# Tuning a minibinder against a UPF0235 protein

The target is UPF0235 protein SAMN02745702_02688 from Desulfovibrionaceae.

Target sequence: MPLPEYAKQHDSEHWTLDVWVQPGAKKSQVEGLHDGCLKIRLMAPAVENKANKALVAFIAKELSLKKNKVQIFRGEKNRRKTVMVEAGAEPSWPV

Starting binder: QKEIEKELEKLFKKLNGEELIDLMVIFNSYLKRKAKKNKEIRKSYKDLFSYINKHGEDIEDEKVLRILKRKFLRVLKKALRSQ

Predicted starting complex, target first:
């Protein structure tokens, strides 16, 4: 199956996701796509470090991975972020 | 080992931003493992990722690309030498 637009495989164990993050939600959830990115409403205060930690935890949970397999690559201060994922098999993409 | 580092330097001079990102993503788990074992590698790894997290969206900028190449190569060389 083709990868979703927001995901890229770099090799057998390394993946990236482009995400669009809206903080300040009552509940963290995937909300489909936004401009080719995986749109995520995130339950976290609009404090950069807390929002980024919550994002990593949420993505790890969505993909059934340990948190240390998920890391923000770039866009730490922007809503649009690139997130790295280490997984030995293709993750189960939310959408 | 020394031959590998020279070949990496040659390769890095030719890389564009997209290719550099590919390599950084692919090598990240290796570099994290090495950084756990070695304080000097860990310092360089943190310096690299602090820069990428902040400036990586501007990788098409010649200055950003050059700085990223320098920082990434530094971490990679340190990691290779610790083997």

Every structure here was predicted, and every outcome reflects a computed score for the interface rather than a measurement.

## Trial 1: positions 21 and 53

The binder received I to L at position 21 and N to R at 53. In its second helix, I21 had rested against target F73; in its third, N53 had hydrogen-bonded to the backbone of target I72, F73 and E76.

The modelled interaction got stronger, and this design became the reference. L21 also reached target R74, while R53 formed a salt bridge with target E76. Added packing, charge pairing or both may have helped.

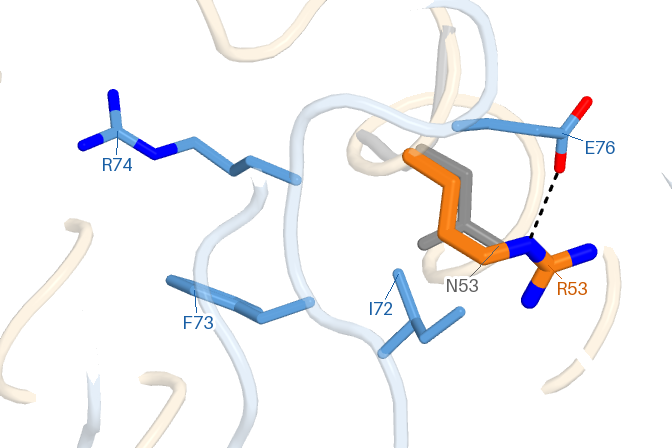
N to R at 53 beside target I72, F73, R74 and E76, with the old side chain gray, the new one orange and target residues blue. The close-ups each come from a single predicted structure, whose polar contacts are dashed; only those that persist from model to model count as bonds in the text.

## Trial 2: positions 24, 49 and 54

The substitutions were M to R at position 24, F to H at 49 and K to L at 54. M24 and F49 had both touched target F73, F49 also met M84, and K54 grazed E76.

The variant was far inferior by the score, with no reliable docking. Putting polar groups against a hydrophobic patch was a plausible cause.

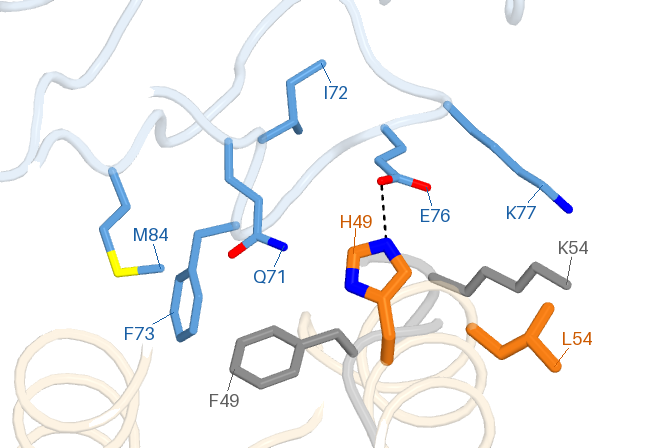
F to H at 49 and K to L at 54, with target Q71, F73, E76 and M84.

## Trial 3: positions 21, 45 and 57

Next came L to Q at position 21, Y to H at 45 and E to M at 57. L21 had contacted target F73 and R74, while Y45 and E57 hydrogen-bonded to target Q71 and N78, respectively.

A much weaker binder was expected, and its placement was uncertain. Both hydrophobic packing and hydrogen bonding may have suffered.

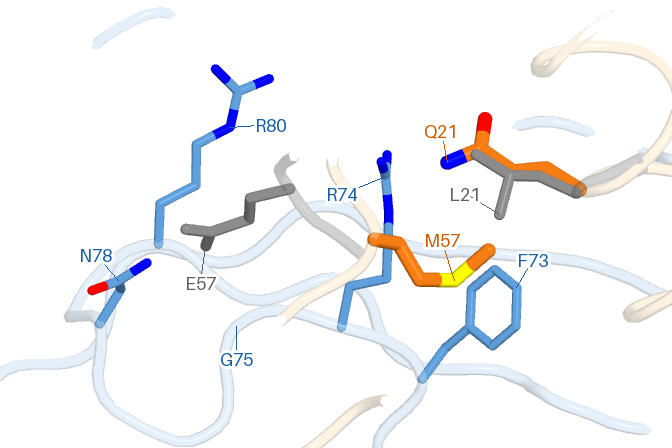
E to M at 57 and L to Q at 21, overlaid on the reference's pose near target F73, R74 and N78.

## Trial 4: positions 32 and 53

This trial combined K to Y at position 32 with R to Y at 53. The old residues had formed salt bridges with target E86 and E76, respectively.

The modelled interaction weakened. Y32 only brushed target N68, while Y53 gained hydrogen bonds to target E48 and N52. These apparently could not replace the two charge pairs, even with binder R33 now engaging E86.

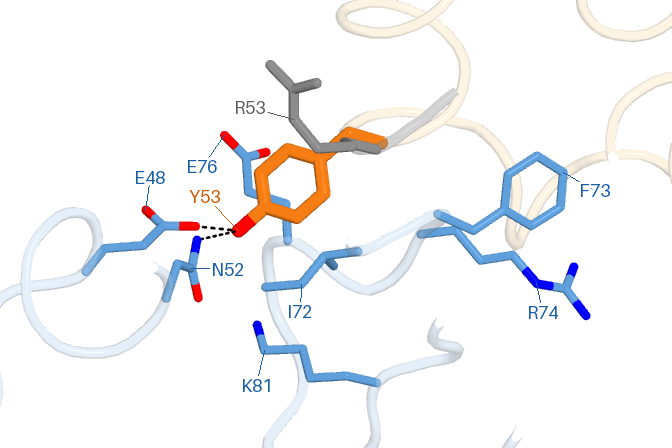
R to Y at 53 among target E48, N52, I72 and E76.

## Trial 5: positions 28 and 56

The binder took N to Y at position 28 and G to W at 56. N28 had hydrogen-bonded to target Q71 and touched M84; G56, in a loop, made a backbone hydrogen bond to target R74.

By the score, this was far inferior, and no dependable pose emerged. Either large ring might have crowded the interface.

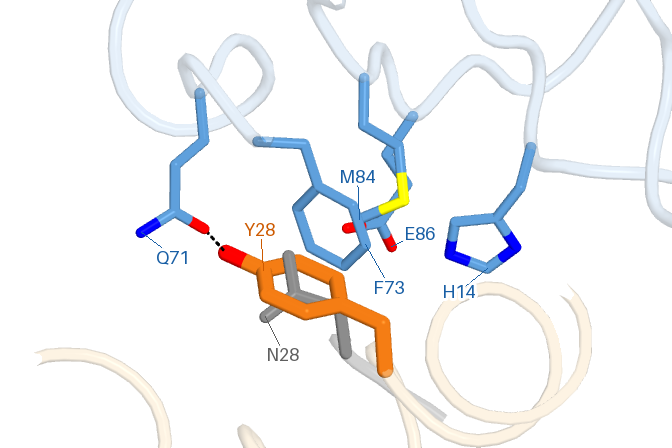
N to Y at 28 near target Q71, F73 and M84.

## Trial 6: positions 24 and 29

Here the substitutions were M to I at position 24, which touched target F73, and S to T at 29, which hydrogen-bonded to target H14.

The score was essentially unchanged, so the reference stayed. Both contacts survived, probably because the chemistry was similar. T29 added a hydrogen bond to target E86 without evident benefit.

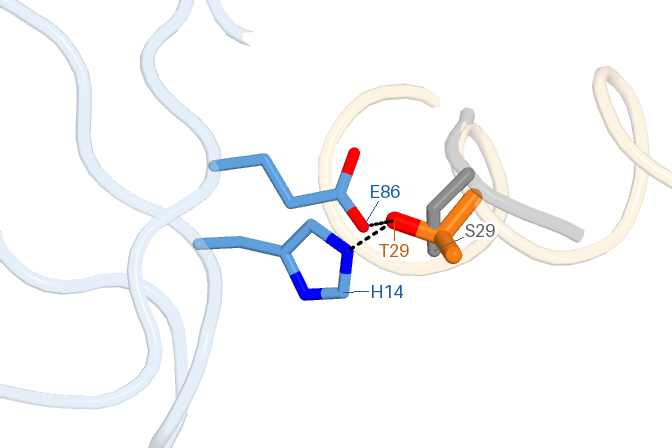
S to T at 29 with target H14 and E86.

## Trial 7: positions 21 and 56

L to V at position 21 accompanied G to N at 56. Both old residues had met target R74, the leucine through packing and the glycine through its backbone.

The modelled interaction got much weaker. V21 no longer reached R74, and N56 leaned on it without the hydrogen bond. Binder V25 also lost target F73, suggesting that a shorter side chain or an altered loop had disturbed the fit.

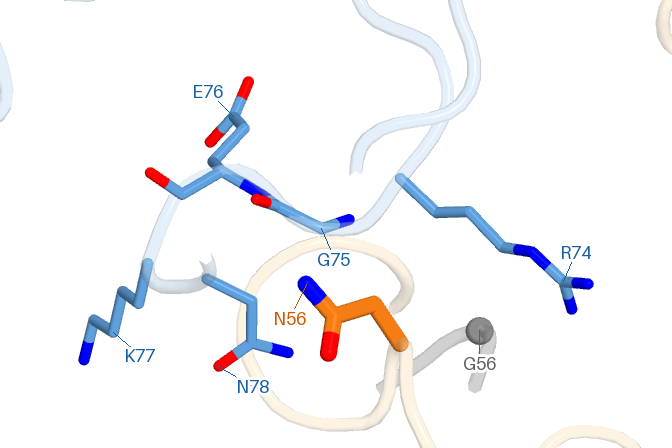
G to N at 56 beside target R74, G75 and E76.

## Trial 8: positions 21, 29 and 52

This variant carried L to M at position 21, S to G at 29 and I to F at 52. L21 and I52 had lain against target F73 and R74, and S29 had bonded to H14.

It was expected to be a far weaker binder. M21 and F52 kept their partners, but G29 lost the hydrogen bond. That loss, or glycine's tendency to destabilize helices, could have contributed.

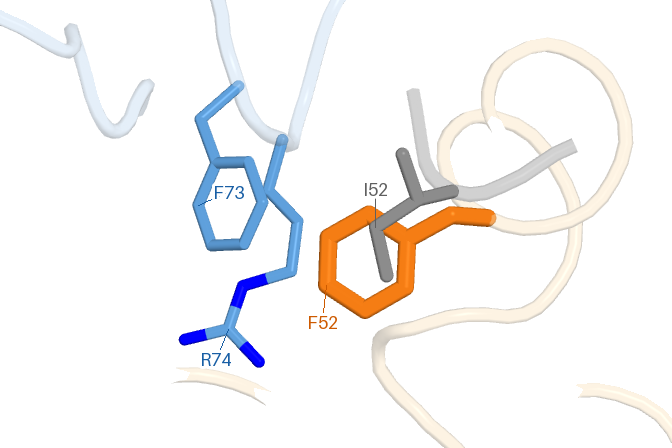
I to F at 52 against target F73 and R74.

## Trial 9: positions 21 and 49

L to M at position 21 was paired with F to T at 49. Both old residues had touched target F73, with L21 also meeting R74 and F49 meeting M84.

The design was inferior by the score. M21 retained both contacts, whereas T49 merely skimmed target Q71. Losing the aromatic ring's packing seemed the likelier cause.

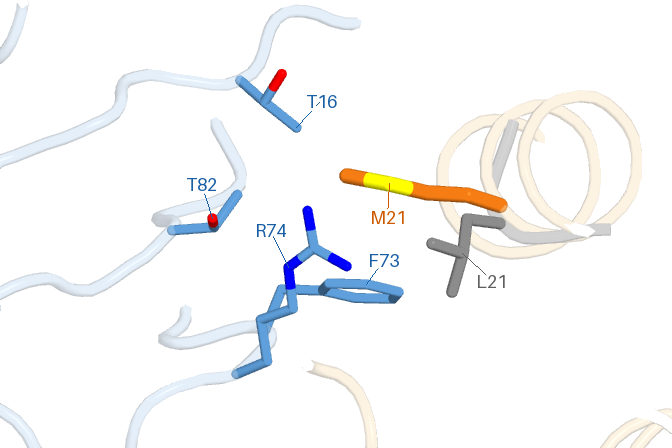
L to M at 21 with target T16, F73, R74 and T82.

## Trial 10: positions 26 and 54

The substitutions were I to E at position 26 and K to R at 54. I26 had rested on target H10 and D11, with a backbone hydrogen bond to H14; K54 had scarcely reached E76.

A weaker binder was predicted. R54 gained a salt bridge with target E76, but E26 lost the H14 bond and sat near negatively charged D11. Repulsion may have outweighed the gain.

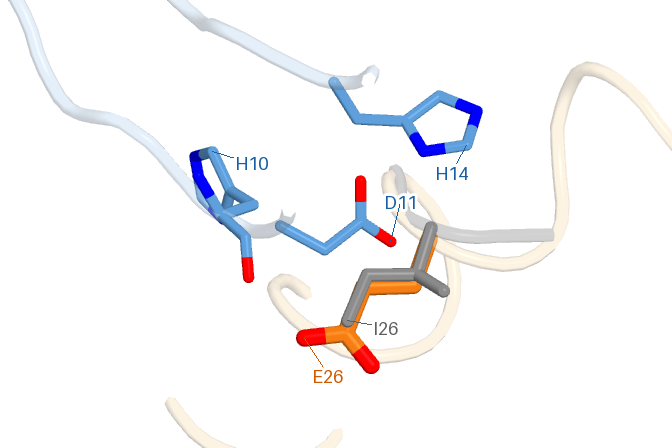
I to E at 26 near target H10, D11 and H14.

## Trial 11: positions 25 and 59

V to I at position 25 came with I to V at 59. V25 had nestled among target H10, T16, F73 and M84, while I59 only grazed R74.

The modelled interaction held about steady, and neither substitution was kept. I25 preserved those contacts, suggesting room for an extra methyl group. V59 had no consistent target partner.

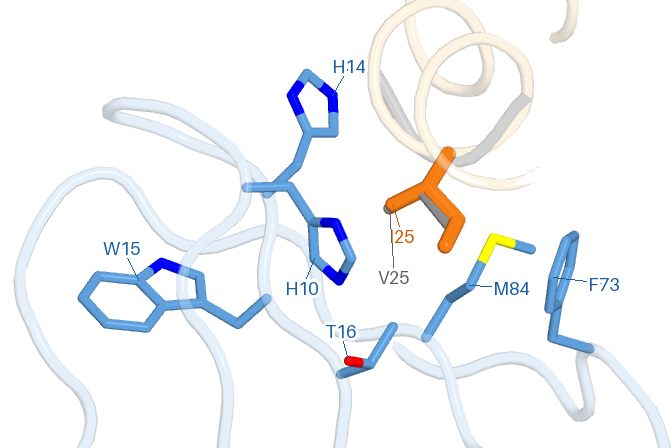
V to I at 25 among target H10, T16, F73 and M84.

## Trial 12: positions 22, 25 and 28

The second helix received D to N at position 22, V to N at 25 and N to Y at 28. D22 and N28 had hydrogen-bonded to target H10 and Q71, respectively, flanking V25 on target F73 and M84.

The result was far inferior by the score and could not be docked convincingly. A polar N25 probably suited that hydrophobic site poorly, though Y28, shared with trial 5, was also suspect.

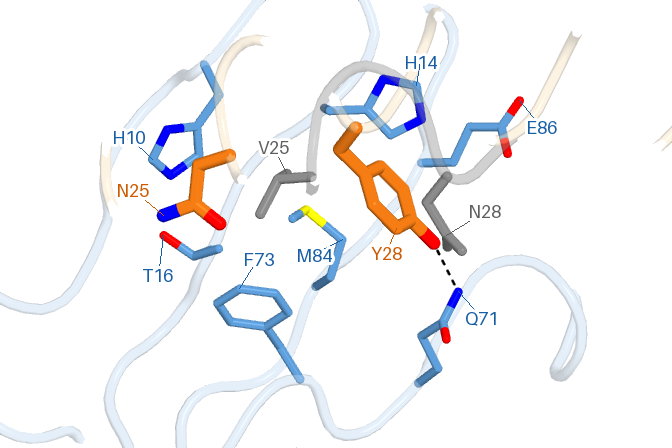
V to N at 25 and N to Y at 28, with target H10, Q71, F73 and M84.

## Trial 13: positions 32 and 53

K to Y at position 32 was now joined by R to V at 53, replacing the residues salt-bridged to target E86 and E76.

The modelled interaction weakened sharply. Y32 made no steady contact, and V53 retained only packing against target E76. Since trial 4 differed only at 53, tyrosine's backbone bonds and wider contacts there had probably cushioned the loss.

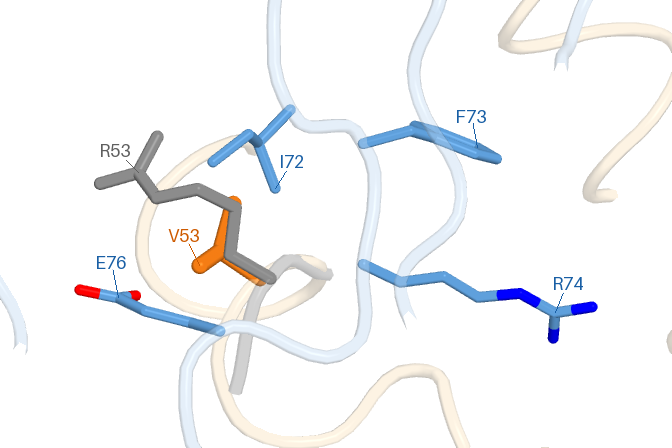
R to V at 53 beside target I72, F73, R74 and E76.

## Trial 14: positions 22, 29 and 56

This trial made D to W at position 22, S to D at 29 and G to H at 56. The old residues had hydrogen-bonded to target H10, H14 and R74, respectively.

The variant was expected to be a much weaker binder and had no trustworthy pose. Added bulk, or an acid near target E86, might have been responsible.

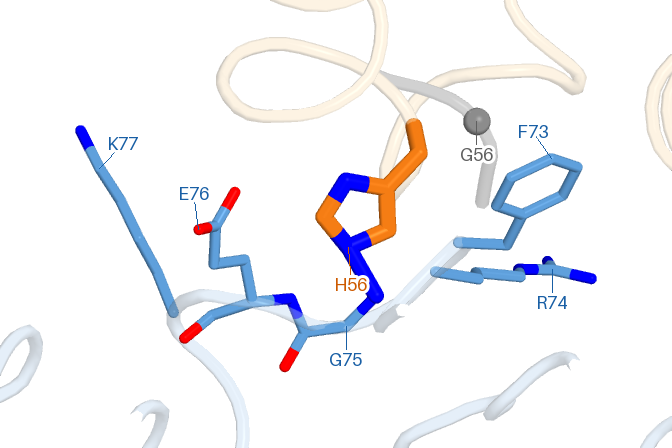
G to H at 56 near target R74, G75 and E76.

## Trial 15: positions 21, 28 and 32

The substitutions were L to F at position 21, N to D at 28 and K to R at 32. L21 had touched target F73 and R74, N28 had bonded to Q71, and K32 to N68 and E86.

The score marked it as far inferior. F21 additionally reached target H10 and T82, but D28 lost the Q71 bond and R32 lacked the E86 salt bridge. The larger ring may also have pushed binder V25 off target F73.

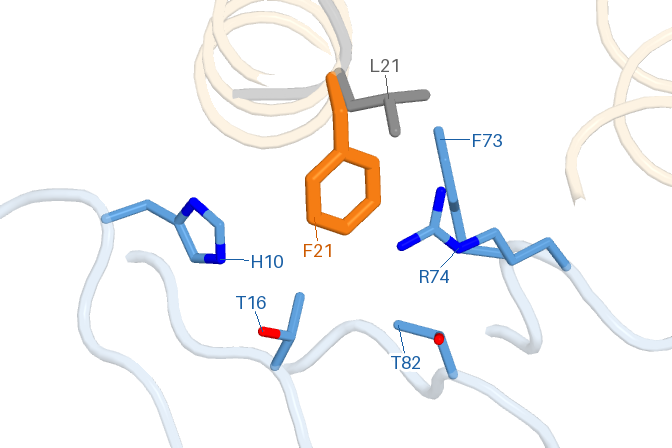
L to F at 21 with target H10, F73, R74 and T82.

## Trial 16: positions 24, 26 and 57

M to I at position 24 joined I to R at 26 and E to D at 57. M24 had touched target F73, I26 had touched H10 and D11, and E57 had met G75 and N78.

The modelled interaction strengthened, making this the reference. I24 stayed on F73, R26 formed a salt bridge with target D11, and D57 formed one with target R74 while still bonding to N78. Charge pairing was the likely explanation, consistent with trial 10, although no substitution was tested alone.

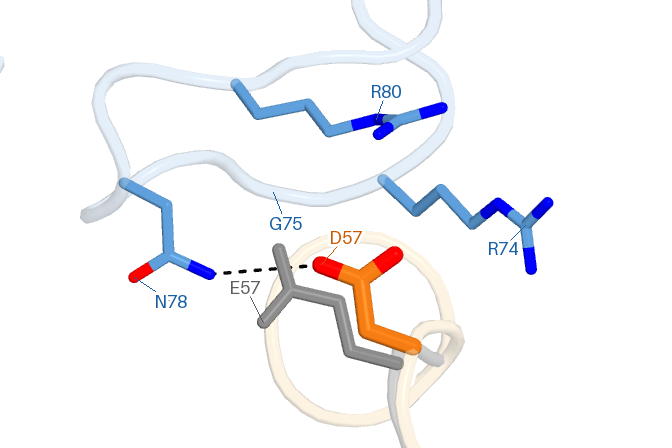
E to D at 57 with target R74, G75 and N78.

## Trial 17: positions 29 and 52

S to T at position 29 was combined with I to V at 52. S29 had hydrogen-bonded to target H14, and I52 had rested on F73.

The two designs were about level by the score, so the reference stood. T29 added a bond to target E86 and V52 kept F73, while binder Y45 lost its bond to Q71. These small shifts may have cancelled out.

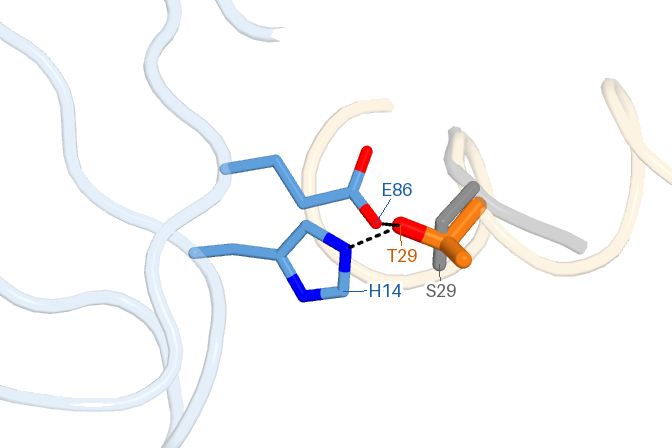
S to T at 29 beside target H14 and E86.

## What this target wants

The best design came from trial 16, carrying L21, I24, R26, R53 and D57. It was far superior to the start by the score, with a confidently predicted interface.

Final binder: QKEIEKELEKLFKKLNGEELLDLIVRFNSYLKRKAKKNKEIRKSYKDLFSYIRKHGDDIEDEKVLRILKRKFLRVLKKALRSQ

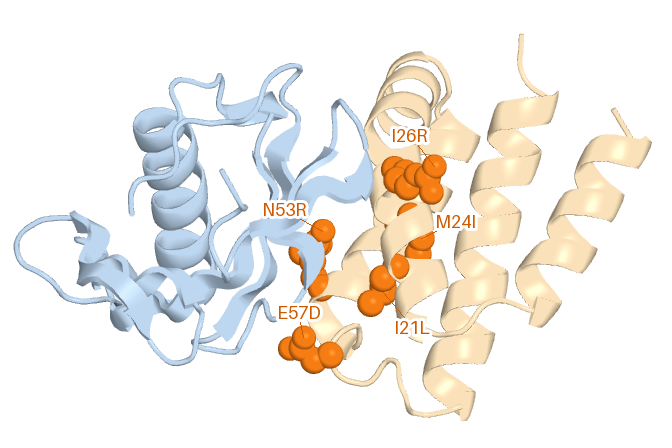
The final complex, with the target pale blue, the binder pale orange and side chains that differ from the start as orange spheres.

The predictions favor a hydrophobic cluster around target F73 and M84: leucine at binder position 21, medium-sized nonpolar residues at 24, 25 and 52, and phenylalanine at 49. Around it, they favor complementary charges, with binder R26, K32, R53 and D57 facing target D11, E86, E76 and R74, respectively. They also favor keeping the hydrogen bonds from binder D22, N28, serine or threonine at 29, and the G56 backbone.

Because substitutions always came in groups, the warnings are tentative. The predictions argue against polar residues in the cluster, an acid at 26, uncharged residues at 32 and 53, a large ring at 28, and replacing the glycine at 56.